The starting design was a nanobody (VHH) set against a bacterial 2Fe-2S iron-sulfur cluster binding domain-containing protein. It sat on a patch made mostly of loops, using all three CDRs and part of its framework. The structures and binding changes described here are a computational model's predictions, and none was observed in an experiment.

Target sequence: MLPPGSLHLERFRAPDRPGLPPSDGGFEVELRRTGTTLRVPPDRTLLDVVREAVPGVPSSCEQGVCGTCETKVLAGTPDHHDVLLTDEEREEGTTMMICVGRSRSARPTLDL

Starting nanobody: QVQLVESGGGLVQAGGSLRLSCAASGFTLSSYFINWFRRAPGKEREFVAAITPSDARLFYTDSVQGRFTISRDHAKNTVSLQMNSLRPEDTAVYYCAALRRIKGGLEHYWGQGTRVTVSA

Predicted starting complex, target first:
Amino acid sequence: MLPPGSLHLERFRAPDRPGLPPSDGGFEVELRRTGTTLRVPPDRTLLDVVREAVPGVPSSCEQGVCGTCETKVLAGTPDHHDVLLTDEEREEGTTMMICVGRSRSARPTLDL
Amino acid sequence: QVQLVESGGGLVQAGGSLRLSCAASGFTLSSYFINWFRRAPGKEREFVAAITPSDARLFYTDSVQGRFTISRDHAKNTVSLQMNSLRPEDTAVYYCAALRRIKGGLEHYWGQGTRVTVSA
């Protein structure tokens, strides 16, 4: 989340709701290969919700430091909370650590 | 030639302590994420602890929090895992891994592992 005095252009993209924090922190996630869309409530991690549909999704640290949960993002704008990605990778938004990452857009798509 | 070599494993009674070491040759650990993983017999490899490049951010799996301490010695180019209050469920082969971002992903460079056995 950027402080109010450091606004940038991405926060106002209409499809992704940039610059608007989720009012309750929840979002939907589309799993492209599984063919389903799931609700990720604010009190559950993306990883835990995804595991309901894809039990074999890899994870280990669940803290954004080991990289085991790295997942390709096909659409949407991730809200990154890991320590592994570079700033450039975070800006590109084509991958994320689903154990700690959330979404700045209403319905990102994962390659799962 | 890049090498990671773990040492310090052995047999110890429950409640005891061991100090594992991960030494690198051919590269400098200070610029890498260093993880410790372990694999118990019949189980998948699991994360134990990590230390970030040059920063003192430390990470632990819940089951070892407060008992294990990861640290880095920049002068010796090593990372250590101090394991206190050991339990039989800590029995595993422990692996050190150096993590590097590459184009399109993350690579793990692994040591050969060091065996830790904790007897009741």

Numbering runs sequentially along each chain, with no antibody scheme applied. In CDR1, F33 rested on target V83 and L84, and N35 on target C66. In CDR2, A50 met target V65, R57 met target V83, and F59 lay across target Q63, V65 and V83. Framework F47 covered target S60, C61 and V65, and backbone hydrogen bonds tied F47 to target S60 and the nanobody's Y60 to target Q63. In CDR3, L99 touched target C66 and H108 hydrogen-bonded to that cysteine's backbone, while R101 leaned on target L84 and formed salt bridges with target E70 and E89.

The first mutant, F33->Y with G105->R, gave a predicted affinity loss. Y33 kept the contacts with target V83 and L84 and added a hydrogen bond to the V83 backbone. G105 had grazed target E70, but the arginine found no steady partner. The contacts don't explain the loss, though a new hydrogen bond need not repay the cost of stripping water from a hydroxyl.

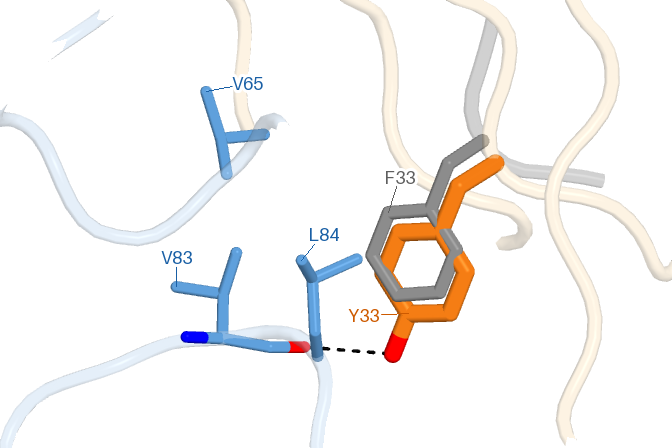
F33->Y beside target V65, V83 and L84, with the old side chain gray, the new one orange and target residues blue. The close-ups each come from a single predicted structure, whose polar contacts are dashed; the discussion ignores those that don't recur across predictions.

F33->V with N35->W, again on the starting design, was modelled as strongly unfavorable. The small valine only brushed target V83 and L84, where the ring had been well seated. W35 still touched target C66, but both framework hydrogen bonds disappeared. Less bulk at one site and much more at the other may have tilted the nanobody.

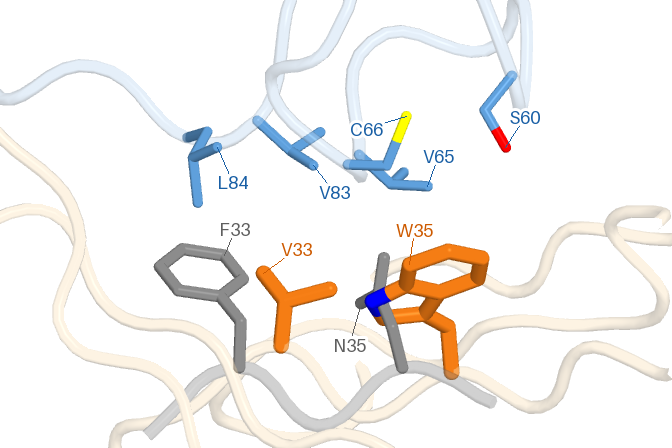
F33->V and N35->W with target S60, V65, C66, V83 and L84.

For I34->V with G105->K, the computed call was better, and this became the running best. Neither residue at 34 had a steady target contact, and position 105 merely went from skimming target E70 to skimming E89. The new packing came elsewhere: R101 against target T86 and E89, and L106 against target L84. Lysine may suit the acidic neighborhood, or valine may have let the loops settle, but the two effects can't be separated.

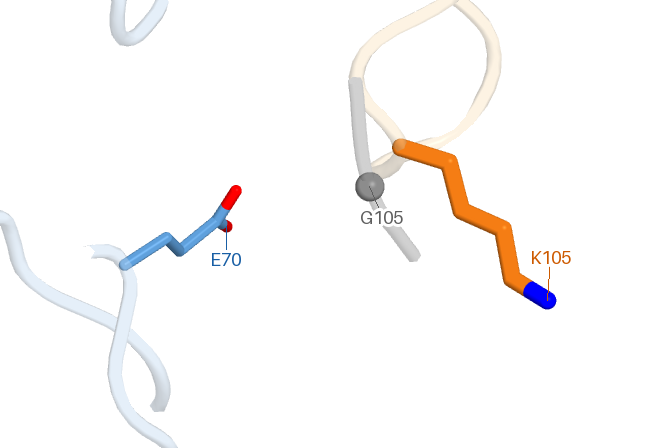
G105->K shown with target E70.

The mutant carrying R101->G and G104->Y lost predicted affinity. R101 had paired its charge with target E70 and E89 while its long side chain lay along target L84, L85 and T86. Glycine gave up both salt bridges and nearly all that packing, and Y104 held nothing where G104 had grazed the two glutamates. The nanobody's I102 picked up target E70 and L85, apparently too little to compensate.

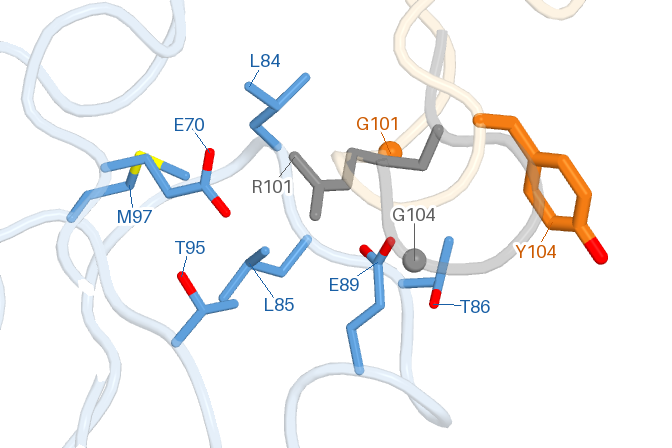
R101->G and G104->Y with target residues including E70, L84, L85, T86 and E89.

Against this target, F33->Y with L99->F was predicted to be highly unfavorable. Y33 kept target L84 but lost V83, and F99 touched target C66 just as leucine had. Farther off, F47 let go of target S60, hydrogen bond included, and R57 left target V83. Two larger side chains may have pushed the rest of the interface out of place.

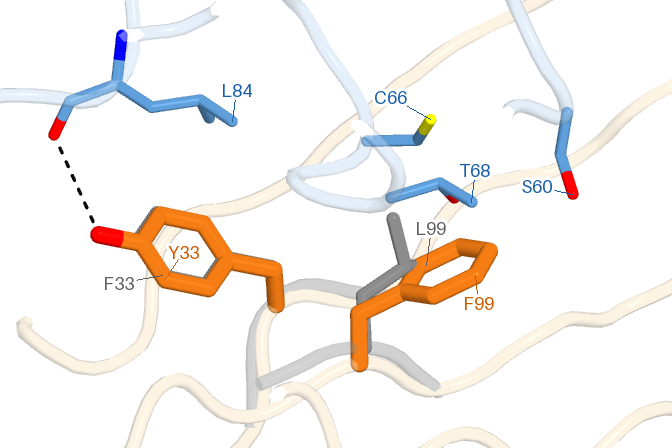
F33->Y and L99->F near target S60, C66, T68 and L84, with the old binder laid onto the new pose.

The call on R101->L with G104->N was much worse predicted binding. Leucine still reached target E89 but had no charge to offer it or E70, and it lost the packing along target L84 to T86. N104, like the glycine, made only glancing contacts. L106 and H108 gained hydrogen bonds to target E70 and C66 respectively, which seemingly could not make up for the losses.

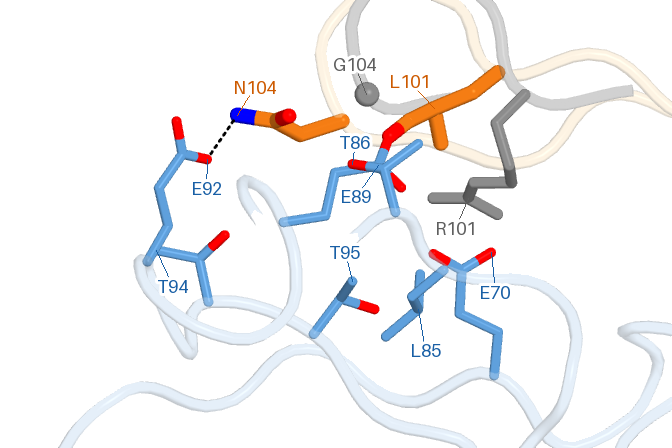
R101->L and G104->N with target residues including E70, E89, E92, T94 and T95.

A50->V with R57->S produced a large predicted affinity loss. A50 had sat against target V65 and R57 against target V83, but the mutant could not be placed reliably, so there were no new contacts to read. A branched valine may not fit where a methyl did, although shortening the arginine could matter as well.

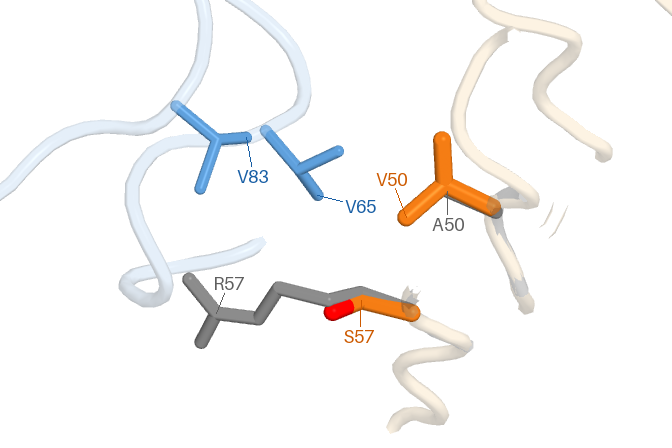
A50->V and R57->S beside target V65 and V83, with the mutant laid onto the earlier design's pose.

F33->P with H108->T came out unfavorable in the model. Proline retained target L84 but not V83, which also lost its contact with the nanobody's R57. Threonine gave up what had become a faint touch between H108 and target C66. N35 gained a hydrogen bond to the backbone of target V65, but thinner cover over the hydrophobic patch plausibly outweighed it.

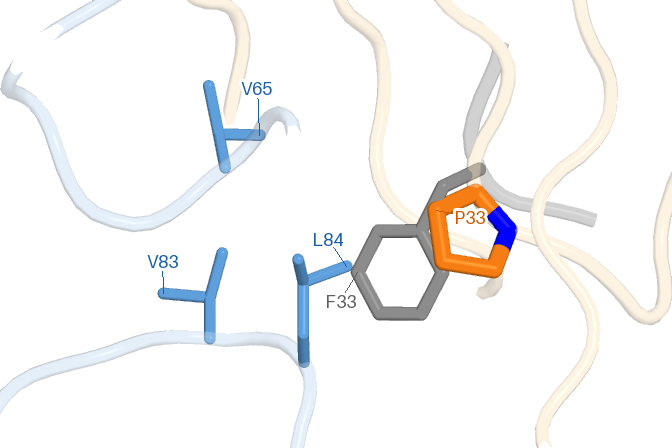
F33->P beside target V65, V83 and L84.

For L99->H with H108->Y, the prediction was better, and both changes joined the running best. Leucine had simply rested on target C66, whereas H99 kept that contact, added target L84 and hydrogen-bonded to the backbone of target V65. Y108 turned a faint touch into a hydrogen bond with the backbone of target C66. F33 also gained target V65, while N35 and R101 shed some packing. Loops often leave backbone groups unpaired, and these polar rings seemed well placed to satisfy them.

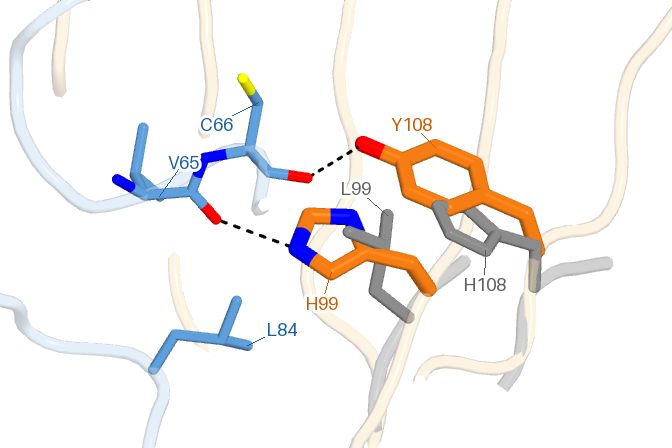
L99->H and H108->Y with target V65, C66 and L84.

The single mutant Y108->M showed a large loss in predicted affinity. The hydrogen bond to the backbone of target C66 vanished, methionine made no lasting contact, and L106 came off target G67. With nothing else changed, this was good evidence for the tyrosine, probably because its rigid ring holds a hydroxyl where the target loop can use it.

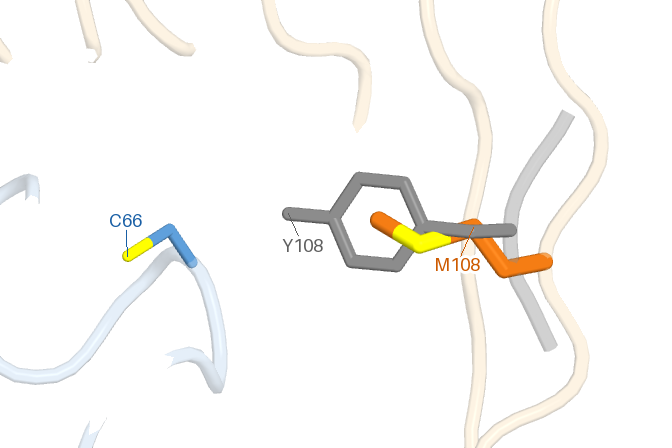
Y108->M beside target C66.

F33->H alone was computed to be unfavorable. Phenylalanine had spanned target V65, V83 and L84, and histidine kept only the latter two. Those three side chains are all hydrocarbon, so a smaller, more polar ring was likely a poorer match.

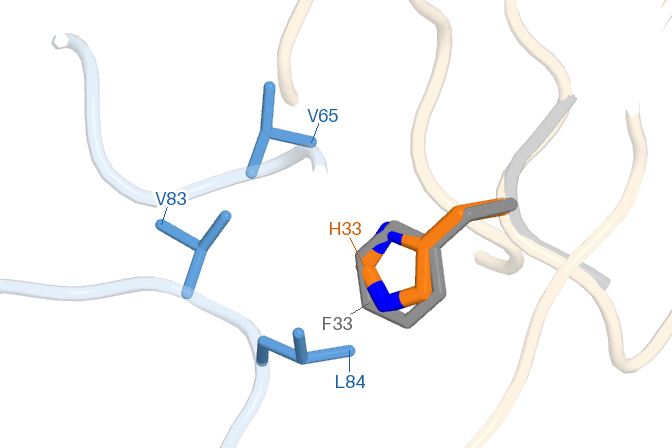
F33->H beside target V65, V83 and L84.

When F33->H was paired with G104->Y, the modelled call was worse than the running best. This time histidine held target V65 and V83 but missed L84. Y104 packed against target E89 and E92 and hydrogen-bonded to E92, far more than glycine's light touch on E89. Those additions at the edge were not enough to rescue a design carrying H33.

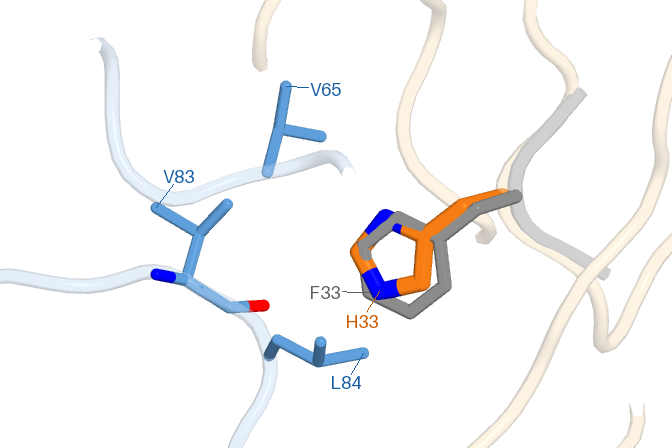
F33->H in the double mutant, with target V65, V83 and L84.

F33->L with Y108->N led to a steep drop in predicted affinity. No dependable pose emerged, so any explanation rests on what was removed: the ring over target V65, V83 and L84, and the tyrosine bonded to target C66. Asparagine can form hydrogen bonds too, but it may be too short to make that one.

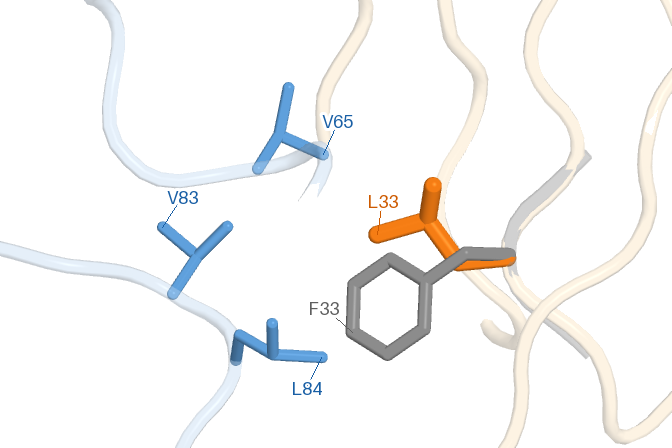
F33->L near target V65, V83 and L84, with the mutant laid onto the earlier design's pose.

E107->V was predicted to be favorable and was carried into the running best. Neither side chain at this CDR3 position made steady contact with the target, but R101 recovered its packing on target T86 and E89. The effect was presumably indirect. Removing a negative charge may have eased the approach to an acidic surface, or valine may have steadied the loop.

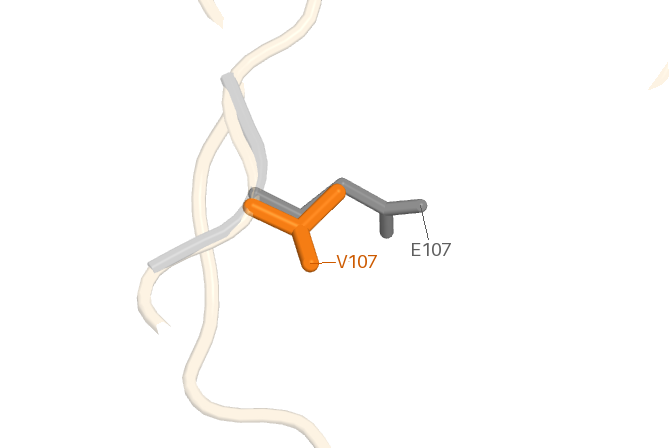
E107->V, with no target residue close enough to be drawn.

For R101->L with Y108->F, the computed verdict was far worse. Leucine removed the charge that had paired with target E70 and E89, and phenylalanine removed the hydroxyl from the residue bonded to target C66. The model found no convincing placement for this mutant. The result fit the earlier losses at both positions, without showing which mattered more.

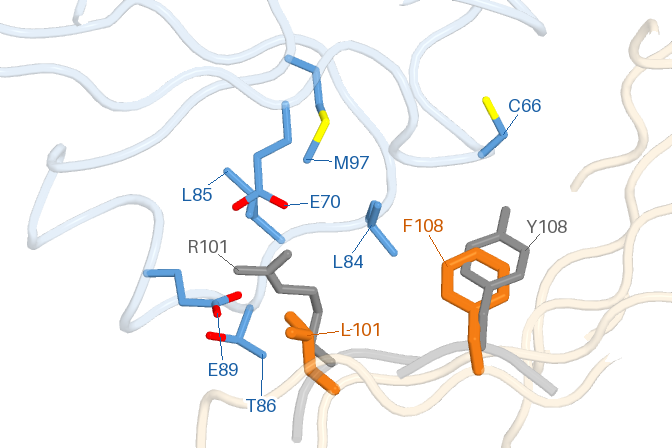
R101->L and Y108->F near target C66, E70, L84 and E89, with the mutant laid onto the earlier design's pose.

The mutant F59->I registered a predicted affinity loss. Isoleucine stayed on target Q63 and V65 but no longer reached V83, and R101 slipped off target T86. Being hydrophobic was apparently not enough at this CDR2 position, where the breadth of the ring had let one residue span two target loops.

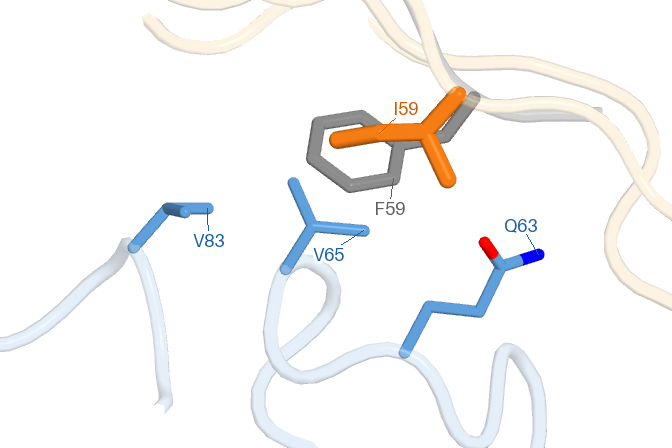
F59->I beside target Q63, V65 and V83.

H99->L with G104->Y was unfavorable for modelled binding. Going back to leucine kept target C66 but gave up target L84 and the hydrogen bond to target V65, and F33 lost its hold on that valine too. Y104 added packing on target E89 and E92 and a backbone hydrogen bond with E89, while N35 and F37 picked up target C66. The net loss suggested that H99 mattered, though it was never changed alone.

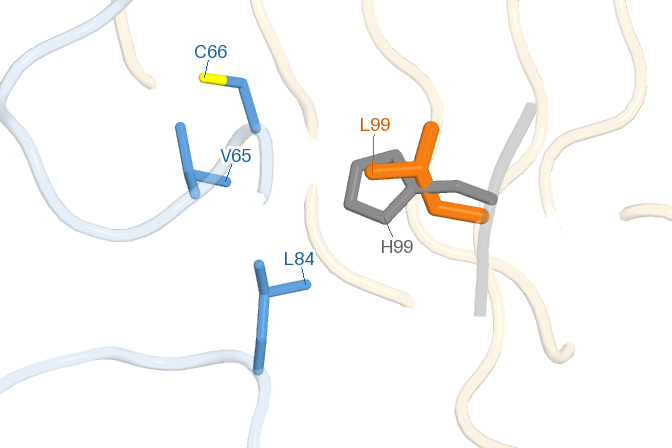
H99->L beside target V65, C66 and L84.

On G104->P with L106->Y, the predicted call was much worse. L106 had nestled against target G67 and L84, whereas tyrosine only skimmed them, and proline lost glycine's slight touch on target E89. A new salt bridge from K103 to target E88 did not offset this. The ring may have been too large, or proline may have forbidden a bend that CDR3 needed.

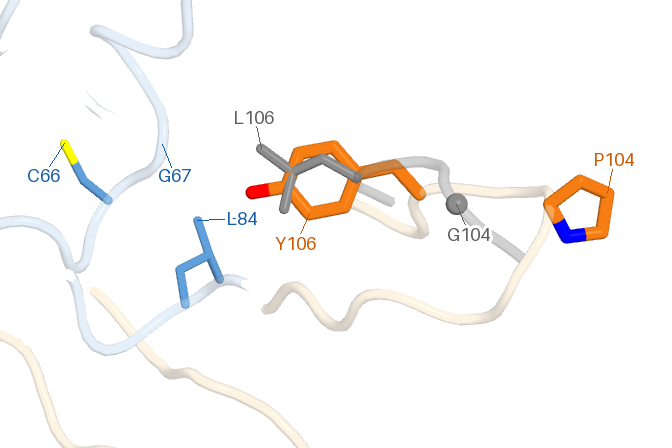
L106->Y and G104->P near target C66, G67 and L84, with the old binder laid onto the new pose.

The best design overall therefore combined I34->V, L99->H, G105->K, E107->V and H108->Y. It was predicted to bind far better than the start, and its interface was modelled with confidence.

Final nanobody: QVQLVESGGGLVQAGGSLRLSCAASGFTLSSYFVNWFRRAPGKEREFVAAITPSDARLFYTDSVQGRFTISRDHAKNTVSLQMNSLRPEDTAVYYCAAHRRIKGKLVYYWGQGTRVTVSA

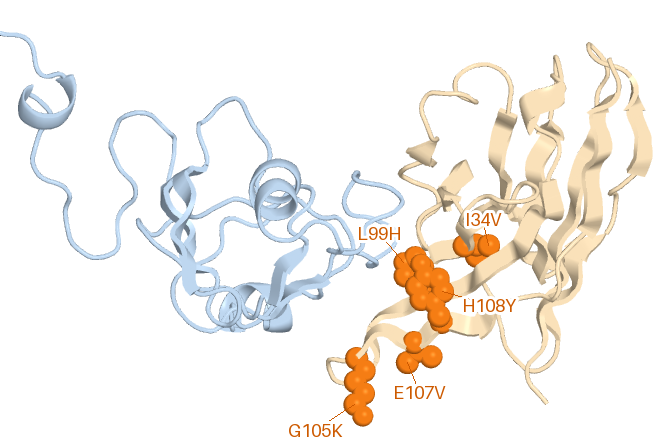
The whole final complex, with the target pale blue, the binder pale orange and side chains that differ from the start as orange spheres.

For this target, the predictions favored broad, nonpolar rings over the patch formed by target V65, V83 and L84. F33 and F59 supplied them, and every mutant that altered either fared worse. Along the backbone of target V65 and C66, the preference was for rings able to hydrogen-bond, H99 and Y108, with the cleaner evidence for Y108. Target E70 and E89 were best served by the long, positive R101, although it was only replaced alongside other changes. Around these, the best design kept a small A50 against target V65, L106 against target G67 and L84, and the backbone hydrogen bonds of framework F47 and Y60. Away from direct contact, valine was preferred to glutamate at 107.

The predictions argued against shrinking the ring at 59, making 33 smaller or more polar, and giving up the charge at 101 or the hydrogen bond at 108. More tentatively, since these came in pairs, they disfavored extra bulk at 35, 50 or 106, phenylalanine at 99, and replacing G104. Extra contacts at the rim never made up for disturbing the central ones.